The starting design is a nanobody against a bacterial S-adenosylmethionine decarboxylase. Each chain is numbered sequentially, without an antibody numbering scheme.

Target: MVEAHGCAAASLADLARLEALFARLIEEMRLCAIAPVQWHQFPVTGGVTGLALLAESHLACHTFPEFGTLCLNLFCCRPRPVWDFETALRWGFGARRVSIRTVERPYA

Starting nanobody: DVQLVESGGGLVQPGGSLRLSCAASESIVSKHIMAWYRQGPGEQRELVAVITKKGTAVYADSVKGRFTISRDNAKNMVYLLMSNLRPEDTAVYYCNRIRRSPWGQGTQVTVSS

Predicted starting complex, target first:
Amino acid sequence: MVEAHGCAAASLADLARLEALFARLIEEMRLCAIAPVQWHQFPVTGGVTGLALLAESHLACHTFPEFGTLCLNLFCCRPRPVWDFETALRWGFGARRVSIRTVERPYA
Amino acid sequence: DVQLVESGGGLVQPGGSLRLSCAASESIVSKHIMAWYRQGPGEQRELVAVITKKGTAVYADSVKGRFTISRDNAKNMVYLLMSNLRPEDTAVYYCNRIRRSPWGQGTQVTVSS
Repeated sequence: MVEAHGCAAASLADLARLEALFARLIEEMRLCAIAPVQWHQFPVTGGVTGLALLAESHLACHTFPEFGTLCLNLFCCRPRPVWDFETALRWGFGARRVSIRTVERPYA
Repeated sequence: DVQLVESGGGLVQPGGSLRLSCAASESIVSKHIMAWYRQGPGEQRELVAVITKKGTAVYADSVKGRFTISRDNAKNMVYLLMSNLRPEDTAVYYCNRIRRSPWGQGTQVTVSS
């Protein structure tokens, strides 16, 4: 689970920035999208929600321009490369603080 | 092997314009997200602009409204049109896939009066 705080409100309502974030994440973490990413933008807040169906998992995000917050969840069935979310979210959204919480699921 | 050749840099006065070109080997441009980076003297390489495979472009705040990234998949080329240049834009400019080796030699842009 990734949360970015102190983000620029305009960036959080910018679908192009979120599309680029997902595209970067999918390419750099070697994920495989099996369908186009589904996007919806809320008319009052401008917040964006996105869902990518992956070959082995999924990727979701939701932005809150009114709070300056981006939430992102990546569910992985296999170990994936570590990704520098802090740098990417600072660059794309002006994030002042990024928190990352990993929940491991030991299958054996 | 992946090869990247940047060109189009030069000396320009503040407020001027330049168009950078990137020739990539193989069919790299059509297969990847492409980006321009720049590196000033004594600085780390920083991401300037990104263009997705679908053509969606995103820019660093410092260049938004002044720079335009584009791609030509048929020619395996990426471009960076820079306008209203400032001294702060002085750097070596590189194109690449996102955070991958190898890198090209870059092309020097110097903005000075």

All structures and binding effects described here are computed, and none has been measured.

The nanobody lies along a helical face of the target. In CDR1, H32 rests on target E27, while I33 lies across A23, R24 and E27 and forms a backbone hydrogen bond to E27. In CDR2, T52 meets target A20, T56 meets A16 and E19, and V58 covers R17, A20 and W91. Binder L47, V50 and A60 also surround W91. Framework D61 forms a salt bridge with target R17, and CDR3's I98 touches target E28. Two pairs of positive charges sit close: binder K64 with target R17, and binder R100 with target R30.

Each trial makes substitutions in the nanobody and is compared with the parent, the best design so far.

## Trial 1: H32Y and V58Q

This pair is strongly disfavored by the calculation. The variant has no reliable pose, so its contacts are unknown. Tyrosine enlarges the side chain on target E27, and glutamine puts a polar amide where valine met R17, A20 and W91. Either could be responsible.

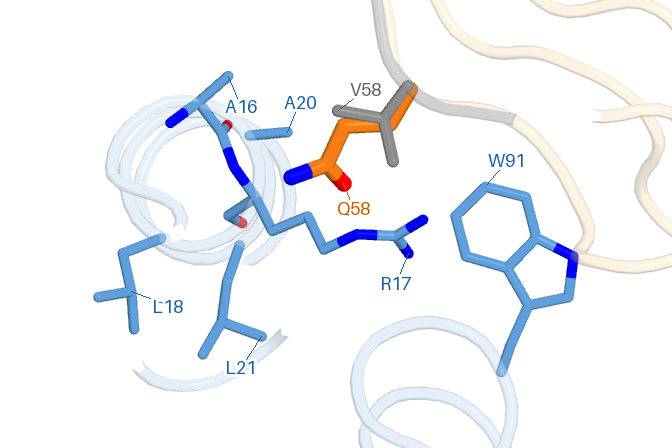
V58Q overlaid on the parent's pose near target R17, A20 and W91, with the old side chain gray, the new one orange and target residues blue. These views use one predicted model apiece and draw its polar contacts as dashes; some don't hold up in repeat predictions, and the text doesn't count them.

## Trial 2: V50I and T56S

Predicted affinity is essentially unchanged, and the parent stays. The longer I50 contacts target A20 and R24 instead of W91. Serine, lacking threonine's methyl group, only grazes A16 and E19 and loses the hydrogen bond to E19. The effects may cancel, or both may be small.

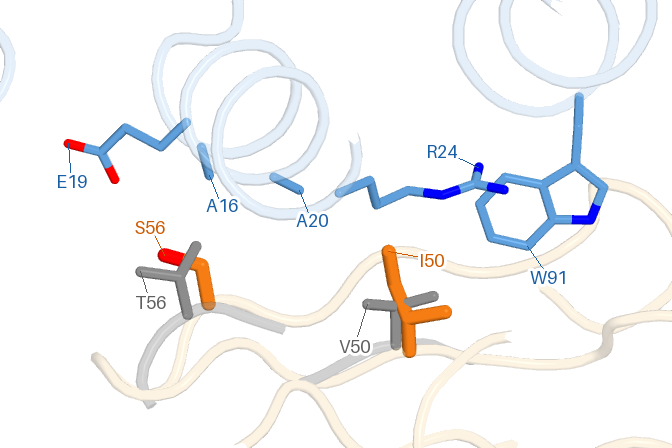
V50I and T56S with target A16, E19, A20, R24 and W91.

## Trial 3: R99H

With R99H, predicted affinity decreases sharply, and no dependable pose emerges. The CDR3 arginine only brushed target E28, so direct contacts do not explain the loss. Its positive charge may matter near this acidic patch.

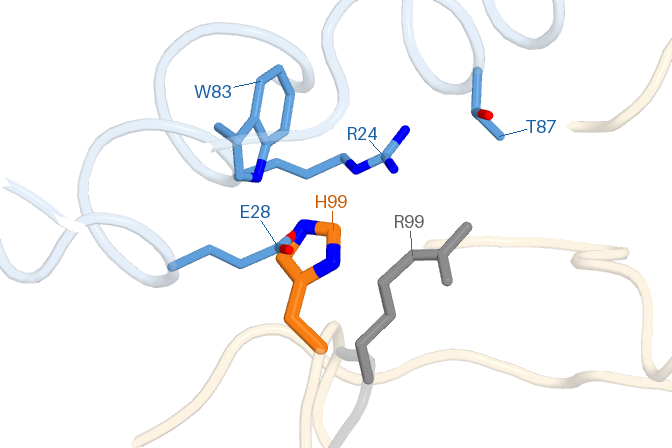
R99H overlaid on the parent's pose near target R24, E28 and T87.

## Trial 4: V58W and Y59F

The calculation heavily disfavors these CDR2 substitutions and cannot place the variant with confidence. Tryptophan may be too large for valine's space against target R17, A20 and W91. Y59F removes a hydroxyl from a residue that hardly touched R17 and W91. This trial cannot separate the two.

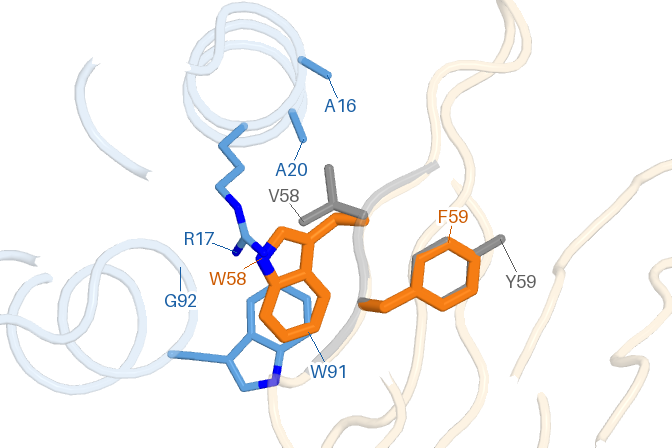
V58W and Y59F overlaid on the parent's pose near target R17, A20 and W91.

## Trial 5: I33Y and Y59I

Predicted affinity decreases greatly, leaving no trustworthy pose. A tyrosine ring might crowd target A23, R24 and E27, where I33 lay. Replacing the ring at binder position 59 with a branched side chain could also disturb CDR2.

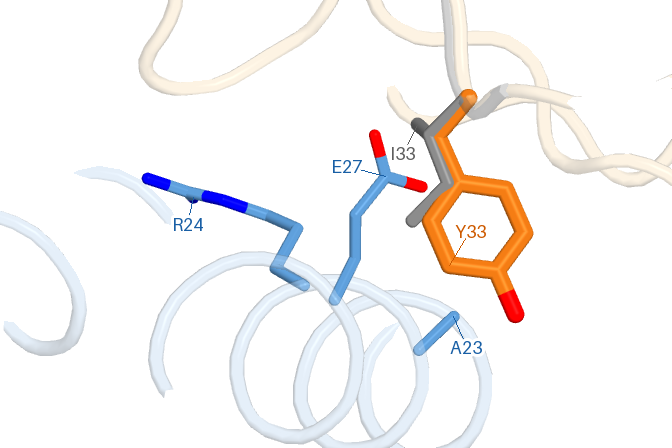
I33Y overlaid on the parent's pose near target A23, R24 and E27.

## Trial 6: R99P and R100S

Replacing both arginines is strongly disfavored by the calculation, and the pose becomes uncertain. R100S removes a like charge near target R30, but any relief is outweighed. Proline restricts the CDR3 backbone, and the loop loses two positive charges near target E27 and E28.

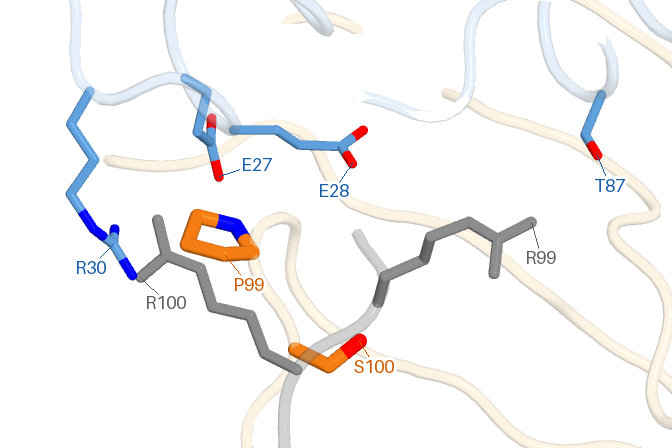
R99P and R100S overlaid on the parent's pose near target E27, E28 and R30.

## Trial 7: I33M and I98L

These substitutions bring a large decrease in predicted affinity, with no reliable pose. Both preserve hydrophobicity but change shape. Methionine is longer and more flexible than the isoleucine on target A23, R24 and E27, while leucine shifts the branch point of the residue touching E28.

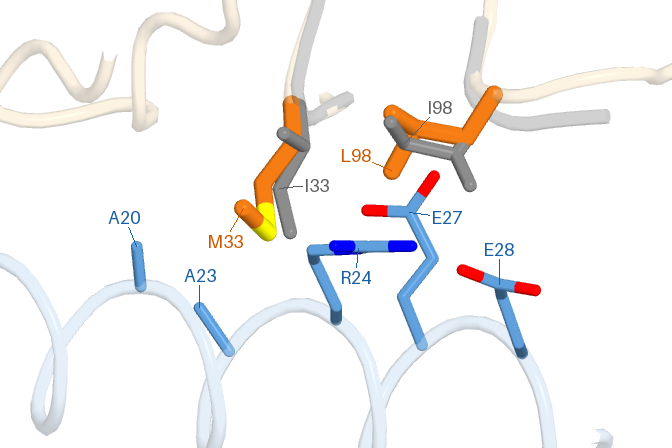
I33M and I98L overlaid on the parent's pose near target A23, R24, E27 and E28.

## Trial 8: V58Y

On its own, V58Y is heavily disfavored by the calculation and yields no credible pose. This isolates binder position 58: the space against target R17, A20 and W91 probably suits compact valine better than a large ring.

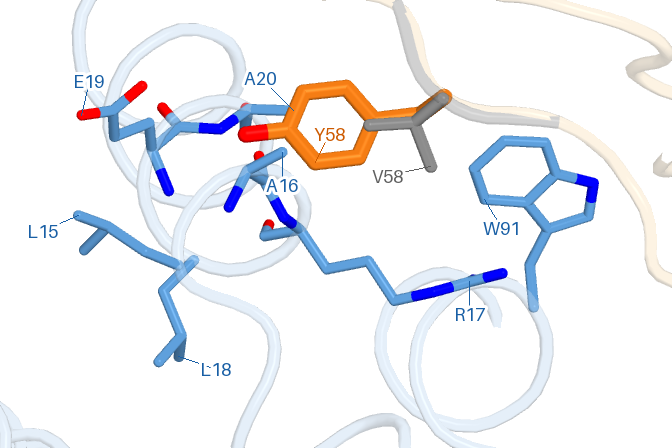
V58Y overlaid on the parent's pose near target A16, R17, A20 and W91.

## Trial 9: Y59F

Predicted affinity increases with Y59F, and this variant becomes the parent. Where tyrosine hardly touched the target, F59 forms a backbone hydrogen bond to R17. Binder H32 also gains a hydrogen bond to target E27. Phenylalanine's side chain cannot make such bonds, so losing the hydroxyl probably lets the nanobody settle differently. The result also points to V58W as the likelier problem in trial 4.

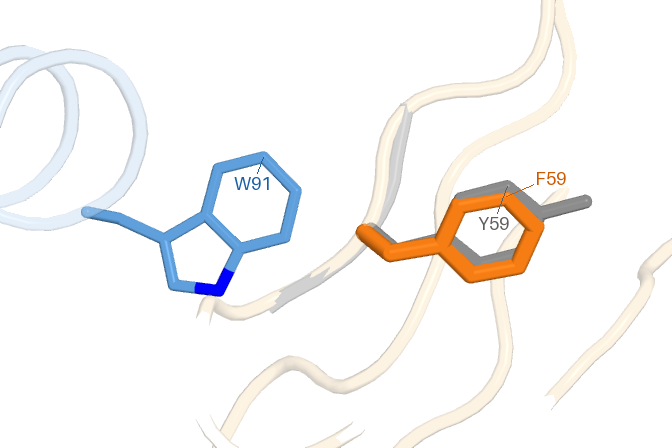
Y59F beside target W91.

## Trial 10: T52V and V58E

The calculation strongly disfavors this pair and finds no convincing pose. T52V swaps a hydroxyl for a methyl beside target A20. Glutamate at 58 could in principle pair with target R17, but burying its charge against A20 and W91 may be costly.

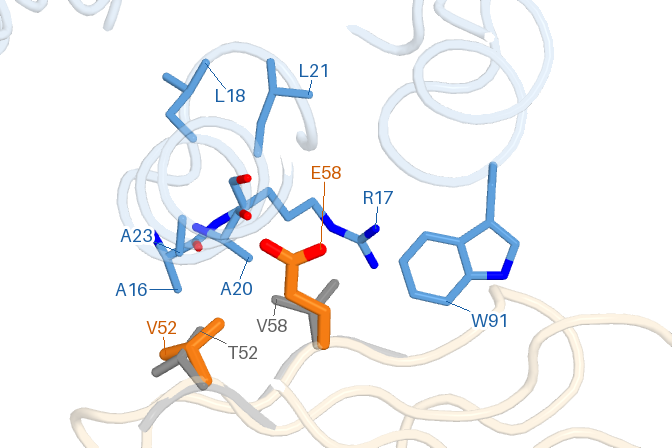
T52V and V58E overlaid on the parent's pose near target R17, A20 and W91.

## Trial 11: F59Y and R99T

Here predicted affinity decreases steeply, and the pose is unresolved. F59Y undoes the previous gain, while R99T removes an arginine that in this parent only skims target T87. The starting design held a pose with Y59, which casts suspicion on R99T.

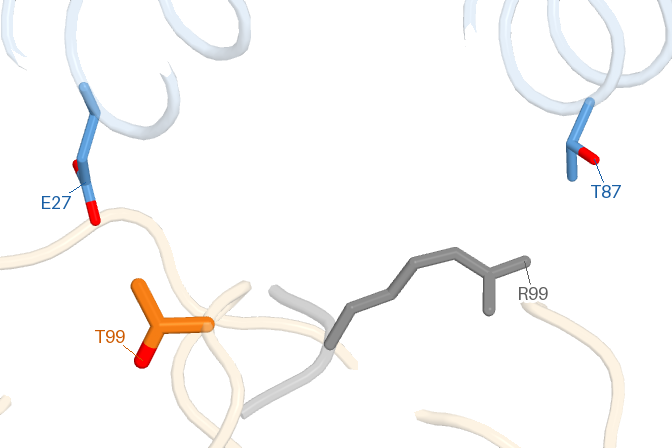
R99T overlaid on the parent's pose near target E27 and T87.

## Trial 12: I33Y and V58A

Together, I33Y and V58A are strongly disfavored by the calculation, with no dependable pose. Tyrosine again adds bulk against target A23, R24 and E27, and alanine may leave a gap over A20 and W91. Neither is tested alone.

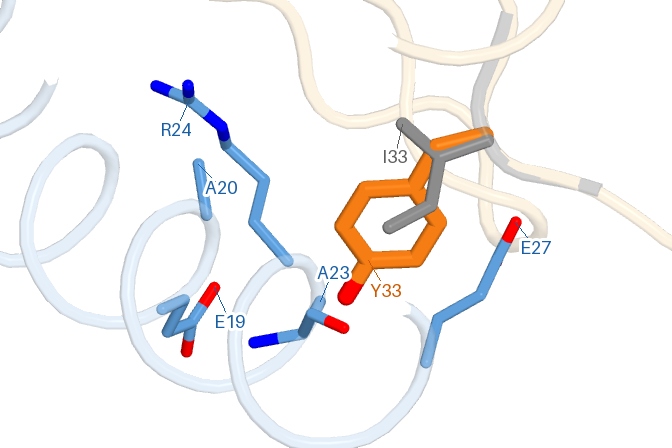
I33Y overlaid on the parent's pose near target A23, R24 and E27.

## Trial 13: I33T and I98L

This combination is favored by the calculation and is carried forward. T33 gives up isoleucine's packing but keeps the backbone hydrogen bond to target E27 and adds a second bond to it, as suits a hydroxyl beside a carboxylate. L98 extends its contact from target E28 to R24 and E27, although binder H32 loses its hydrogen bond to E27. The credit cannot be divided, but I98L's presence here suggests that methionine was the difficulty in trial 7.

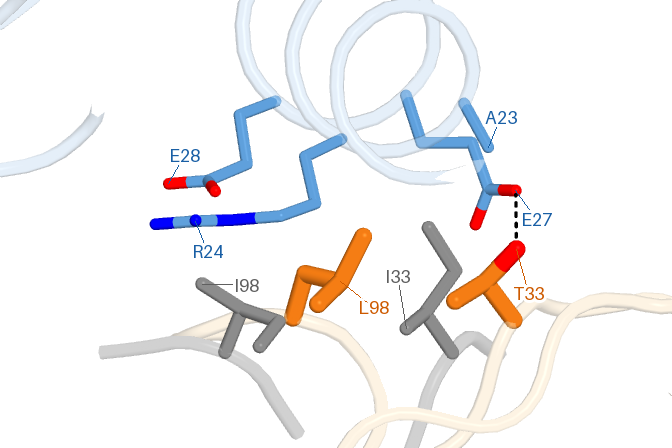
I33T and I98L with target A23, R24, E27 and E28.

## Trial 14: T33G and R100Y

A large decrease in predicted affinity follows, and no pose is trustworthy. Glycine removes the hydroxyl facing target E27 and may loosen CDR1. As in trial 6, removing R100's like charge near target R30 does not rescue the pair.

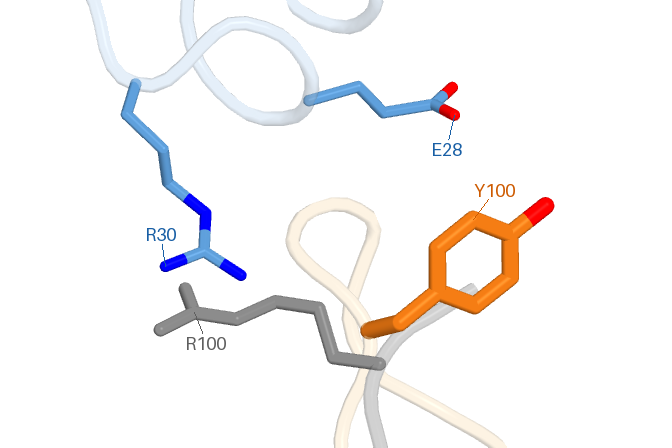
R100Y overlaid on the parent's pose near target E28 and R30.

## Trial 15: T56A and V58A

The two alanines are heavily disfavored by the calculation, which cannot settle on a pose. T56A removes the hydroxyl available to target E19, and V58A shrinks a side chain covering A16, R17, A20 and W91. Since trial 2 tolerated losing the E19 bond, V58A is the stronger suspect.

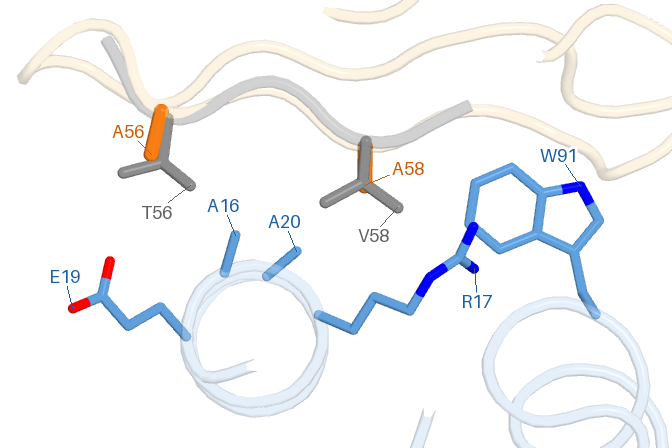
T56A and V58A overlaid on the parent's pose near target A16, E19, A20 and W91.

## Trial 16: T56S and A57G

Predicted affinity increases, making this the new parent. S56 loses the hydrogen bond to target E19 and only brushes A16, and position 57 has no steady target contact before or after. The gains appear elsewhere: binder K54 forms a salt bridge with target E19, T33 rests on A23, and L47 reaches R24. Meanwhile, T33 loses both bonds to E27, and D61 loses its salt bridge to R17. Glycine's flexibility may let CDR2 reseat, though its effect is not isolated.

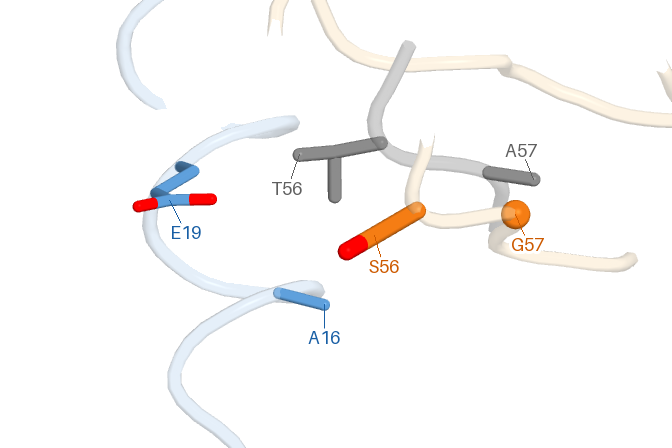
T56S and A57G with target A16 and E19.

## The resulting design

The best design overall comes from trial 16 and carries I33T, T56S, A57G, Y59F and I98L. Its predicted affinity is far higher than the start's, although confidence in its modelled interface is only moderate.

Final nanobody: DVQLVESGGGLVQPGGSLRLSCAASESIVSKHTMAWYRQGPGEQRELVAVITKKGSGVFADSVKGRFTISRDNAKNMVYLLMSNLRPEDTAVYYCNRLRRSPWGQGTQVTVSS

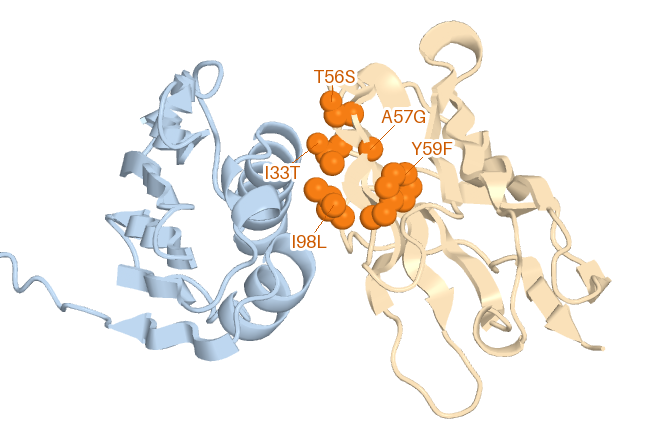
The final complex, with the target pale blue, the binder pale orange and side chains that differ from the start as orange spheres.

## What the predictions favor

The predictions favor compact hydrophobic side chains over the target's alanines and W91. Binder V58 covers A16, R17, A20 and W91, supported by L47 and A60 on W91 and V50 on A20. In CDR3, leucine at 98 lies across target A23, R24 and E27, with a small threonine at 33 also touching A23. Phenylalanine is preferred to tyrosine at 59, and serine at 56 is favored in combination with glycine at 57.

The target's glutamates are met by positive side chains: binder K54 pairs with E19, R97 and R100 pair with E27, and R99 rests on E28. Like charges persist between binder K64 and target R17, and between R100 and R30, but no trial shows a benefit from removing them.

The calculations argue most directly against a large ring at 58 and histidine at 99, both tested alone. Every other replacement of V58 or R99 also fared poorly, as did tyrosine, methionine or glycine at 33, though always alongside a second substitution.